Engineer: The surface our antibody Fv covers is mostly loops, with some strand and a little helix, on a TNase-like domain-containing protein from Alphaproteobacteria.

The target sequence: MCTALFLAIFLSGGPATTTAAVGIDPNRASFGICFGPDRYSCVVDGDTIWFEGRKIRIADINTPEISSPGCAAEERLGQQAKVRLQALLNQGAFSLQSIDRDQDQYGRDLRIITRDGHSLGETLVAEGLAERWQGYRRNWC

The starting Fv: VH: QVQLQESGAGLVKPSETLSLTCGVAGGSMRGGNWSWIRQPPGKGLEWIGEIQDGGNTNYNPSLKSRVTISVDTSKSQFSLKLSSVTAADTAVYYCARLRVTAGSLGIIDYWGQGTLVTVSS VL: DIQMTQSPSILSASVGDRVTITCRASQSISRFLAWYQQKPGKAPTLVIYDASKLQSGVPSRFSGTESGTEFTLTISSLQPDDFATYYCQQNLRNPRTFGQGTKLEIK

Here is the predicted structure of the unmutated complex.
């Protein structure tokens, strides 16, 4: 009852509560790991997600490769980065910060993901699961 | 080349609301954060807050309860309201563009001329 | 909040001098630091971004470096147009914070 009632009040913006705060971070979703054709909100890897049917490249970081890793260590770090990004996204609301270029050459939206004005990508960097974007990829091996 | 110009009243009474508008010319408002910064006479710079063209805001926690920043992309304008002002809010107010890229989390690449707002009885 | 501490507060120098202004962050900000120049009665203008990159139109005598949490702005041969107040600003975390400023004045 408490969980269901709490969610219903939150989702409905219930008239019995004060006006919902204008969210600095307006986006919230339940992120799974991507597989199959149903790609609405899911994590592809540590620097790539789908959100509301749009593919997003997290513009401020690179993470270790999962699909074509140079070594087993790179693949392990890439899997850790993916799982950690999923956990960070599921912890609460977030914002998608635009940059000066809207899409990359592959048609992915270029966004920085923030919470309370702080980059989630920088969180991954601080945890050793990403590097800051520099125009080239680090050797993780 | 982007040009920014502040407008609004230069004198505000204590306890009232300071209200400024920044006109944006010579470029698109897309892809930028639109910022307000202030400088009390003879003192340093203080970031007030910023807004994206989509409406997301970030405010300085020291001012957060009194600040509203809004954008009107159809008019190429963004605005500042600062409520419940005191003499401590007397400053030159600048509007600015904060540019965000993959390699930079923000730089202020264009500043308005600045407008002095005096809070006086 | 990340505090930015500039030194010196006032720097007196002559045309042709090499001058260095220092800015220290209270915690790591990586390369996310900018330097601004402000002349009396004018808005600031961007000089250096990302700690070391020169803004378009800024003379090559200006340079920036970083070492840990310490950042420097260097003018290799001071010109009359360079007498101004200089501010550093960190751009990693909100609130975006400025140093207190360094007034560079003629000796």
């Amino acid at each position: 009852m408490c969980t269901a009632l709490f969610l219903a009040i939150f989702l409905s913006g219930g008239p019995a509560t004060t006006t919902a705060a204008v969210g600095i971070d307006p986006n919230r979703a339940s992120f799974g790991i991507c597989f199959g054709p149903d790609r609405y909100s899911c994590v592809v890897d540590g620097d790539t997600i789908w959100f509301e049917g749009r593919k997003i490249r997290i513009a401020d970081i690179n993470t270790p490769e999962i699909s074509s890793p140079g070594c087993a260590a790179e693949e392990r770090l890439g899997q850790q980065a993916k799982v950690r990004l999923q956990a960070l996204l599921n912890q609460g609301a977030f914002s998608l910060q635009s940059i000066d270029r809207d899409q990359d050459q592959y048609g992915r939206d270029l966004r920085i993901i923030t919470r309370d004005g702080h980059s989630l990508g920088e969180t991954l960097v601080a945890e050793g699961l990403a590097e800051r974007w520099q125009g080239y990829r680090r050797n993780w091996c | 080349q982007v040009q920014l110009q502040e407008s609004g009243a230069g004198l505000v009474k204590p306890s009232e609301t300071l209200s400024l508008t920044c006109g944006v010319a010579g470029g698109s408002m897309r892809g930028g954060n639109w910022s307000w910064i202030r400088q009390p006479p003879g003192k340093g710079l203080e970031w007030i807050g910023e807004i994206q063209d989509g409406g997301n805001t970030n405010y300085n926690p020291s001012l957060k309860s009194r600040v509203t920043i809004s954008v009107d992309t159809s008019k190429s304008q963004f605005s500042l309201k600062l409520s419940s002002v005191t003499a401590a809010d007397t400053a030159v107010y600048y509007c600015a563009r904060l540019r965000v890229t993959a390699g930079s989390l923000g730089i202020i690449d264009y500043w308005g001329q600045g407008t002095l707002v005096t809070v006086s009885s | 909040d990340i505090q930015m501490t500039q030194s010196p507060s006032i720097l007196s120098a002559s045309v042709g001098d090499r001058v260095t202004i220092t800015c220290r962050a209270s915690q790591s900000i990586s390369r996310f630091l900018a330097w601004y120049q402000q002349k009396p009665g004018k808005a600031p203008t961007l000089v250096i971004y990302d700690a070391s990159k020169l803004q378009s139109g800024v003379p090559s005598r200006f340079s920036g470096t970083e070492s840990g949490t310490e950042f420097t702005l260097t003018i290799s041969s001071l010109q009359p147009d360079d007498f101004a107040t200089y501010y550093c600003q960190q751009n990693l975390r909100n609130p975006r914070t400025f140093g207190q400023g360094t007034k560079l004045e003629i000796k």

Analyst: Every structure and binding outcome here is a prediction from modeled complexes, with nothing measured. H: and L: mark the binder's heavy and light chains, and unprefixed residues are the target's. Numbering is sequential along each chain.

Engineer: Give me a call on L:R93L: keep, cut, or indifferent?

Analyst: Cut; predicted binding is far worse than the start, our first baseline. L:Arg93, in CDR-L3, rests against His118. Leucine is shorter and uncharged, but the variant has no reliable placement on the target, so which difference matters is unclear.

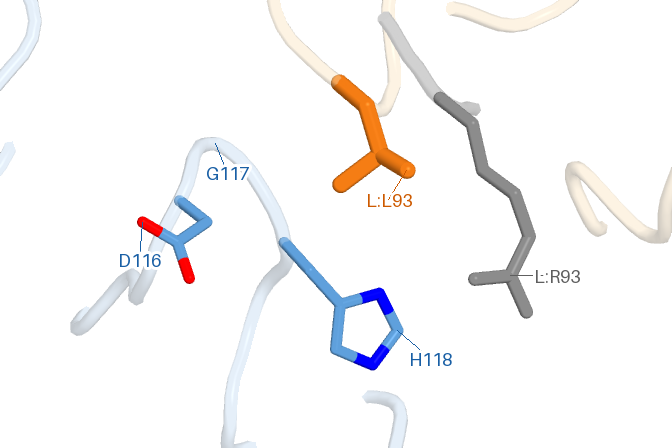
L:R93L near Asp116, Gly117 and His118, with the old side chain gray, the new one orange and target residues blue. Each close-up shows one of several predicted models, with close polar atoms joined by dashes; the text goes by what most predictions agree on, which may be fewer bonds.

Engineer: What does L:L92I do to affinity?

Analyst: It leaves predicted affinity about the same. L:Leu92 lies against Glu122 on the helix, whereas isoleucine, branching closer to the backbone, only grazes Gly117 and His118. The baseline keeps leucine.

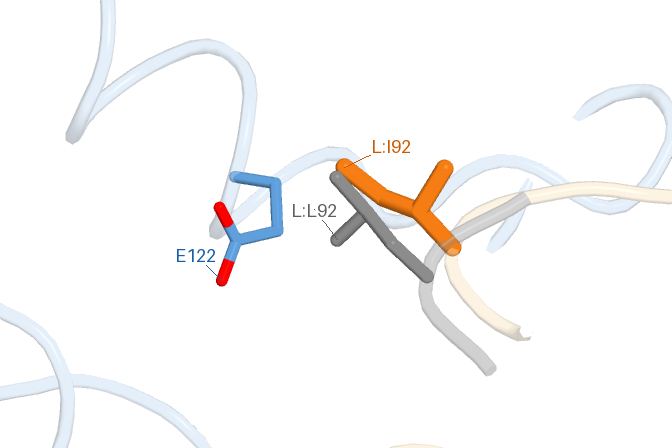
L:L92I with the target's Glu122.

Engineer: Is L:F32K predicted to be the better binder?

Analyst: No, predicted far worse. L:Phe32, in CDR-L1, sits against Arg132, and the lysine design has no dependable binding arrangement. Replacing an aromatic ring with a positive charge beside arginine plausibly turns attraction into repulsion.

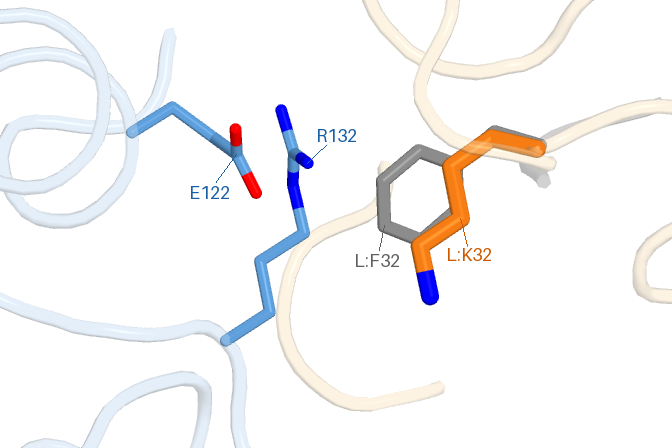
L:F32K laid onto the baseline pose, with Glu122 and Arg132.

Engineer: Is H:R99N worth synthesizing for tighter binding?

Analyst: No, it is expected to bind much worse. H:Arg99, in CDR-H3, has no persistent target contact, yet with asparagine the complex becomes uncertain. The contacts don't explain this; arginine may support the loop's shape.

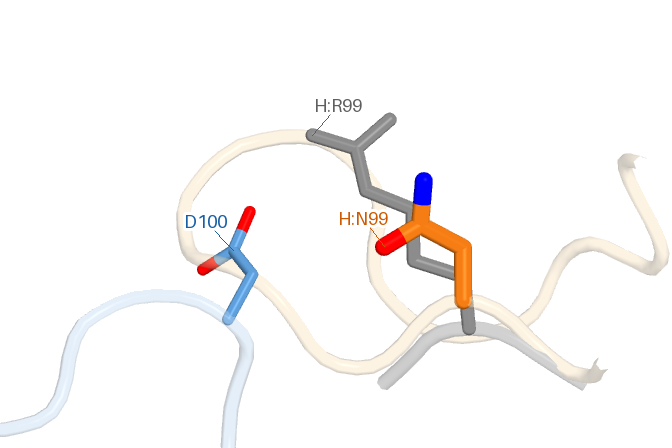
H:R99N laid onto the baseline pose, with Asp100.

Engineer: Keep or cut L:S30Y?

Analyst: Cut; modeled binding worsens sharply. L:Ser30 nestles against Arg132 and hydrogen-bonds to it. The tyrosine design finds no clear seat, perhaps because the ring needs more room than this spot offers.

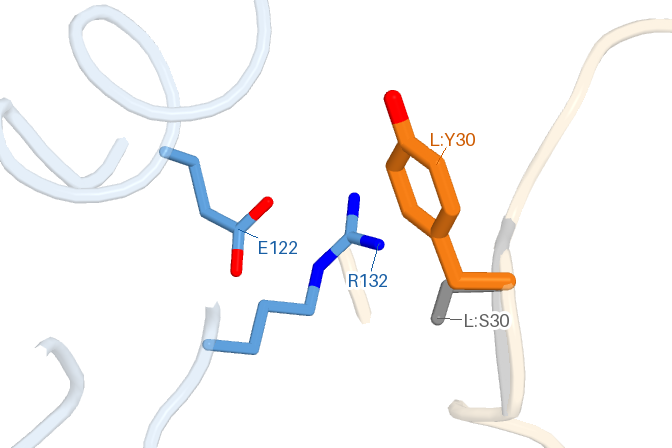
L:S30Y overlaid on the baseline pose, with Glu122 and Arg132.

Engineer: How does L:R93N affect affinity?

Analyst: It greatly reduces predicted affinity. The arginine that meets His118 is gone, and the binder's placement is again unresolved. Neither leucine nor polar asparagine substitutes, suggesting that arginine's reach or charge matters.

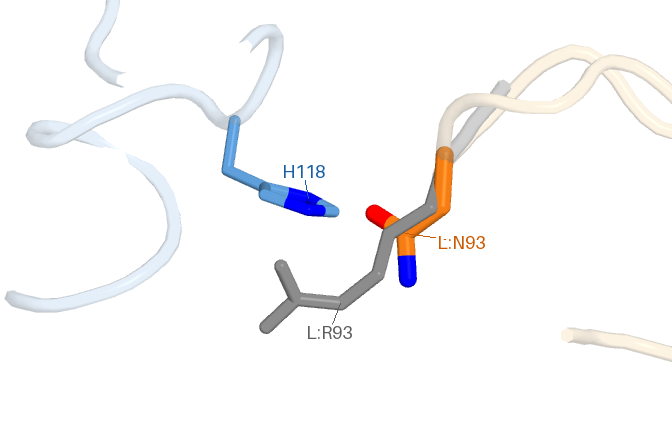
L:R93N with the target's His118.

Engineer: Does L:F32Y come out as the better binder?

Analyst: Yes, predicted better, and it becomes the baseline. L:Tyr32 keeps a ring against Arg132 and adds a hydrogen bond to Glu122 as the binder shifts. A hydroxyl suits that carboxylate, which likely explains the gain.

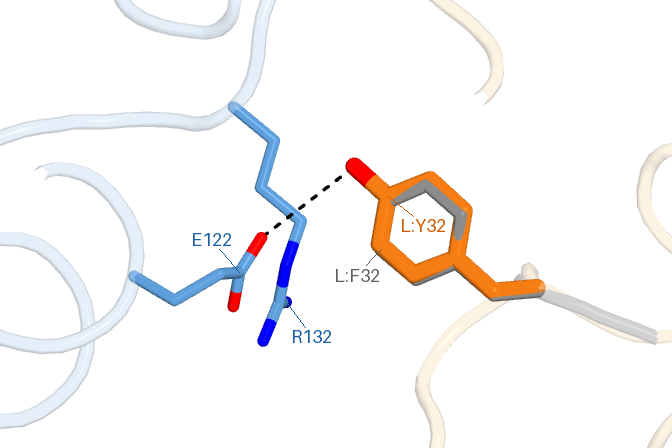
L:F32Y with Glu122 and Arg132, the old binder laid onto the new pose.

Engineer: Would H:A102P be worth making?

Analyst: No, computed binding is far worse. H:Ala102, in CDR-H3, tucks against Ala59 and Trp133, while the proline design has no trustworthy fit. Proline restricts the backbone and removes its amide hydrogen, either of which could disturb the loop.

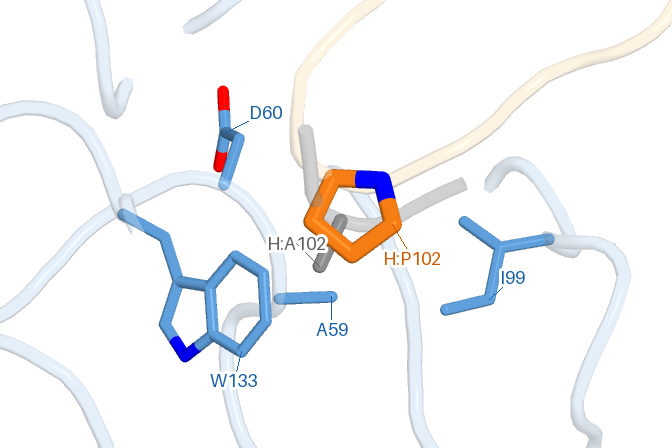
H:A102P among Ala59, Asp60, Ile99 and Trp133.

Engineer: Your call on L:R96I?

Analyst: Cut; predicted binding falls steeply. L:Arg96 makes no consistent contact with the target, but isoleucine leaves the docking in doubt. Any role is presumably indirect, since no lost contact accounts for it.

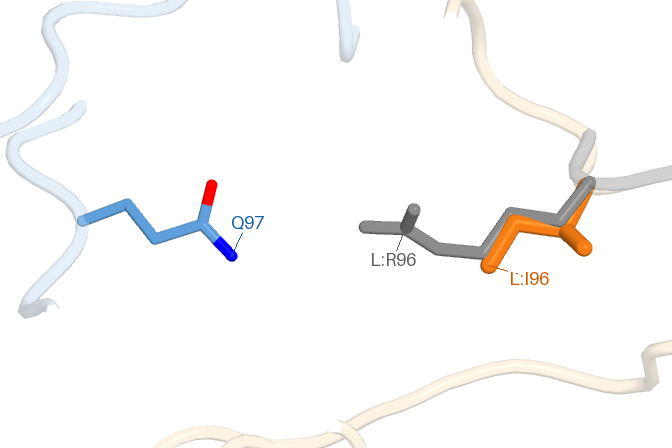
L:R96I overlaid on the baseline pose, with Gln97.

Engineer: What happens to affinity with H:V100F?

Analyst: It rises in the prediction, so the change joins the baseline. Like valine, H:Phe100 presses against Gln97 and Ile99 and forms a backbone-to-backbone hydrogen bond with Asp100. The larger ring may cover that patch more fully, although H:Ala102 loses touch with Ala59.

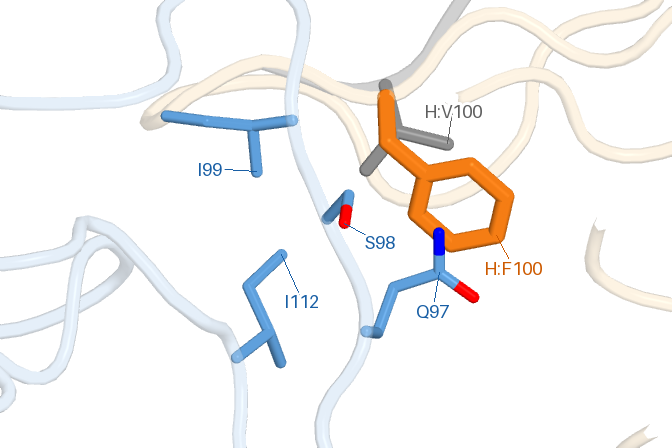
H:V100F with Gln97, Ser98, Ile99 and Ile112.

Engineer: Is the L:S52T design the better binder?

Analyst: No, predicted comparable, so serine stays. Neither residue at this CDR-L2 position steadily engages the target. Elsewhere, H:Tyr59 loses its contact with Val22, at no apparent cost.

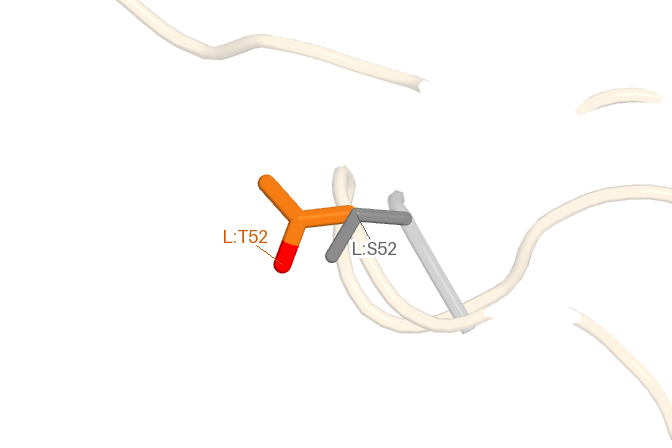
L:S52T, with no target residue close enough to draw.

Engineer: Does L:N94T merit synthesis?

Analyst: Likely yes; it is predicted to bind better and carries forward. L:Asn94 hydrogen-bonds to the Asp116 backbone and leans on Gly117. L:Thr94 stays against Gly117 and bonds to it instead, backbone to backbone. The binder shifts and L:Leu92 gains contact with His118, so the benefit may come from reseating CDR-L3.

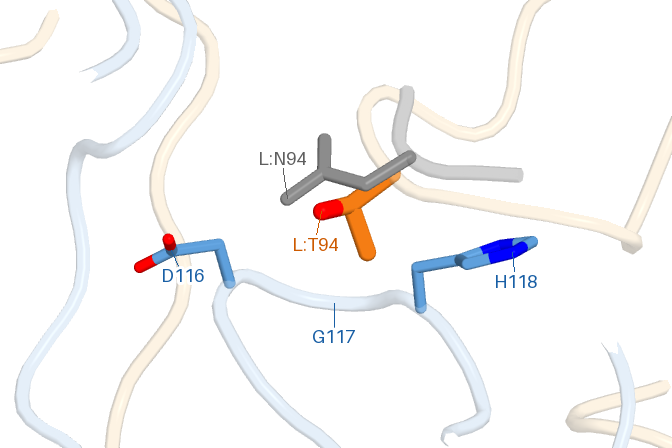
L:N94T beside Asp116, Gly117 and His118.

Engineer: Keep, cut, or indifferent on L:S30Q?

Analyst: Cut; modeled binding is far worse. Glutamine retains both the hydrogen bond and the packing with Arg132, so those contacts don't explain the drop. The binder does move, possibly to accommodate the longer side chain.

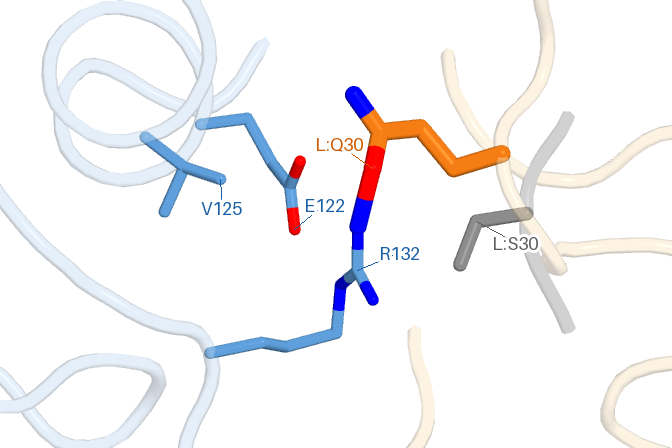
L:S30Q with Glu122, Val125 and Arg132.

Engineer: What does L:L92F do to affinity?

Analyst: It reduces predicted affinity, so leucine stays. Phenylalanine touches His118 and Glu122 just as leucine does, but the binder repositions and L:Tyr32 no longer lies against Arg132. Given that isoleucine is tolerated on the starting baseline, extra bulk is the likely problem.

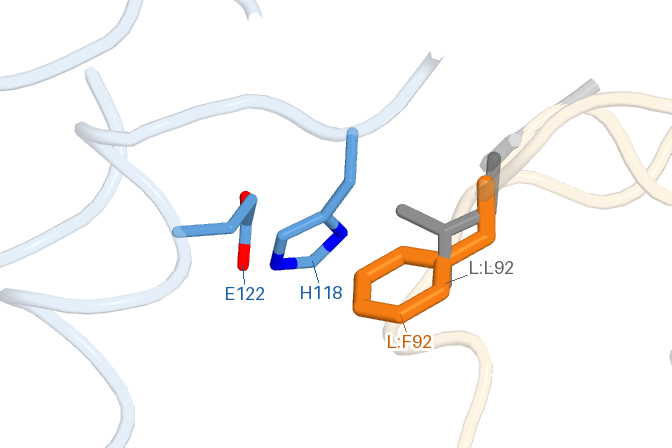
L:L92F beside His118 and Glu122.

Engineer: Is H:N56S predicted to beat the baseline?

Analyst: Yes, predicted better, and it is kept. H:Asn56, in CDR-H2, hydrogen-bonds to Ser95; serine bonds to the Ile24 backbone instead, and both rest on Pro26. The shorter polar side chain may fit this target loop more comfortably.

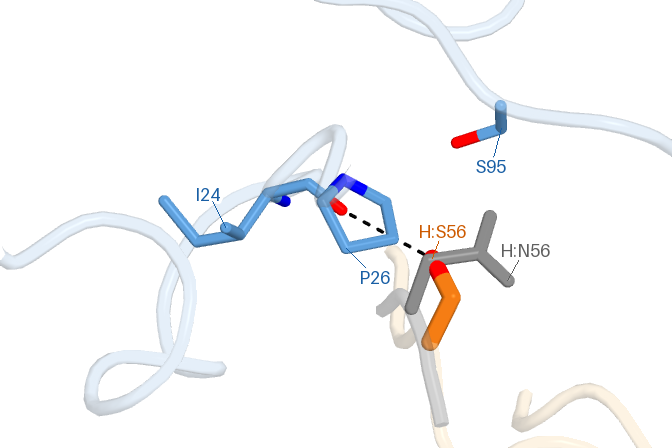
H:N56S with Ile24, Pro26 and Ser95.

Engineer: Is L:S30E worth synthesizing?

Analyst: No, it is expected to bind far worse. Glutamate replaces serine's hydrogen bond to Arg132 with packing and a salt bridge, which looks favorable and doesn't explain the loss. Taken with tyrosine and glutamine, it suggests that small size matters more here than complementary charge.

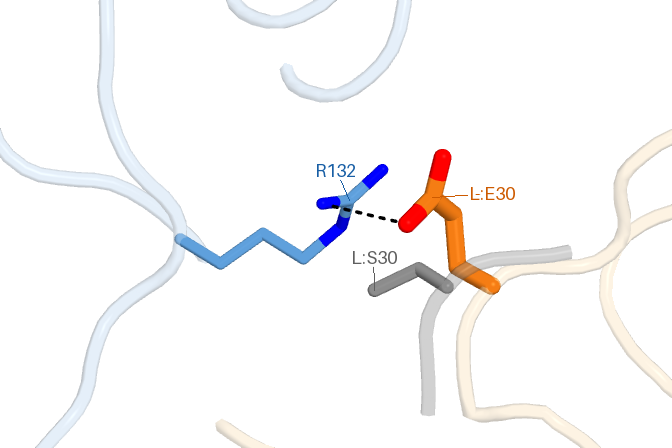
L:S30E with the target's Arg132.

Engineer: And your call on H:A102P in the current baseline?

Analyst: Cut; predicted binding again drops steeply. Alanine now touches only Trp133, while proline also reaches Ala59 and Ile99. But the binder shifts, losing the backbone bond from H:Thr57 to Gly23, the packing of H:Thr101 against Asp100, and the hydrogen bond from L:Arg93 to His118. Those losses seem to outweigh the local gains.

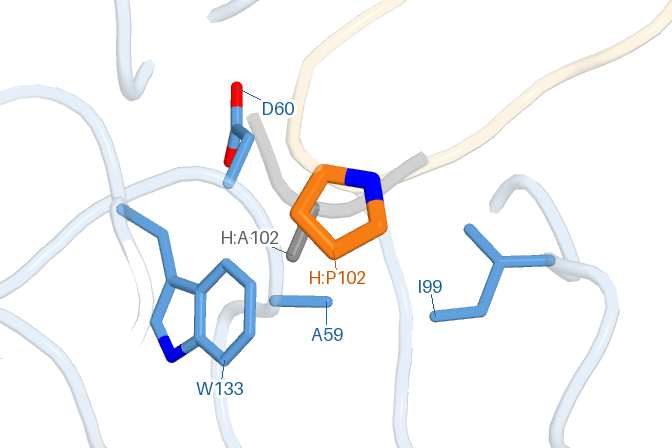
H:A102P with Ala59, Asp60, Ile99 and Trp133.

Engineer: Which design is best overall?

Analyst: The one combining L:F32Y, H:V100F, L:N94T and H:N56S. It is predicted to bind far better than the start, with a confidently modeled interface.

Its sequence: VH: QVQLQESGAGLVKPSETLSLTCGVAGGSMRGGNWSWIRQPPGKGLEWIGEIQDGGSTNYNPSLKSRVTISVDTSKSQFSLKLSSVTAADTAVYYCARLRFTAGSLGIIDYWGQGTLVTVSS VL: DIQMTQSPSILSASVGDRVTITCRASQSISRYLAWYQQKPGKAPTLVIYDASKLQSGVPSRFSGTESGTEFTLTISSLQPDDFATYYCQQNLRTPRTFGQGTKLEIK

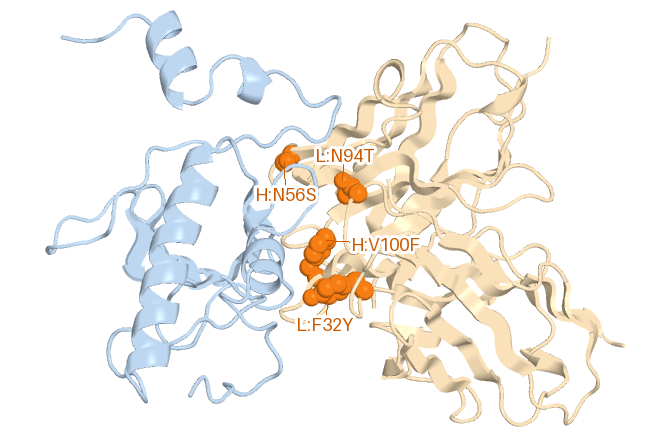
The whole final complex, target pale blue and binder pale orange, with side chains that differ from the start as orange spheres.

Engineer: So what does this target want from a binder?

Analyst: On the heavy chain, the predictions favor aromatic H:Phe100 over Gln97 and Ile99, its backbone bonded to Asp100, with H:Ala102 against Trp133 and short, polar H:Ser56 by Ile24 and Pro26. H:Asn33 and H:Gln52 hydrogen-bond to Gln97, though no change tests them.

On the light chain, they favor small L:Ser30 at Arg132 and a hydroxyl-bearing ring, L:Tyr32, spanning Arg132 and Glu122. Along Gly117 and His118, they prefer medium-sized, aliphatic L:Leu92, long, positive L:Arg93 and compact L:Thr94.

They argue against larger residues at L:Ser30, lysine in place of the L:Tyr32 ring, phenylalanine at L:Leu92, shorter neutral residues at L:Arg93 and proline at H:Ala102. They also favor keeping H:Arg99 and L:Arg96, even though neither steadily touches the target.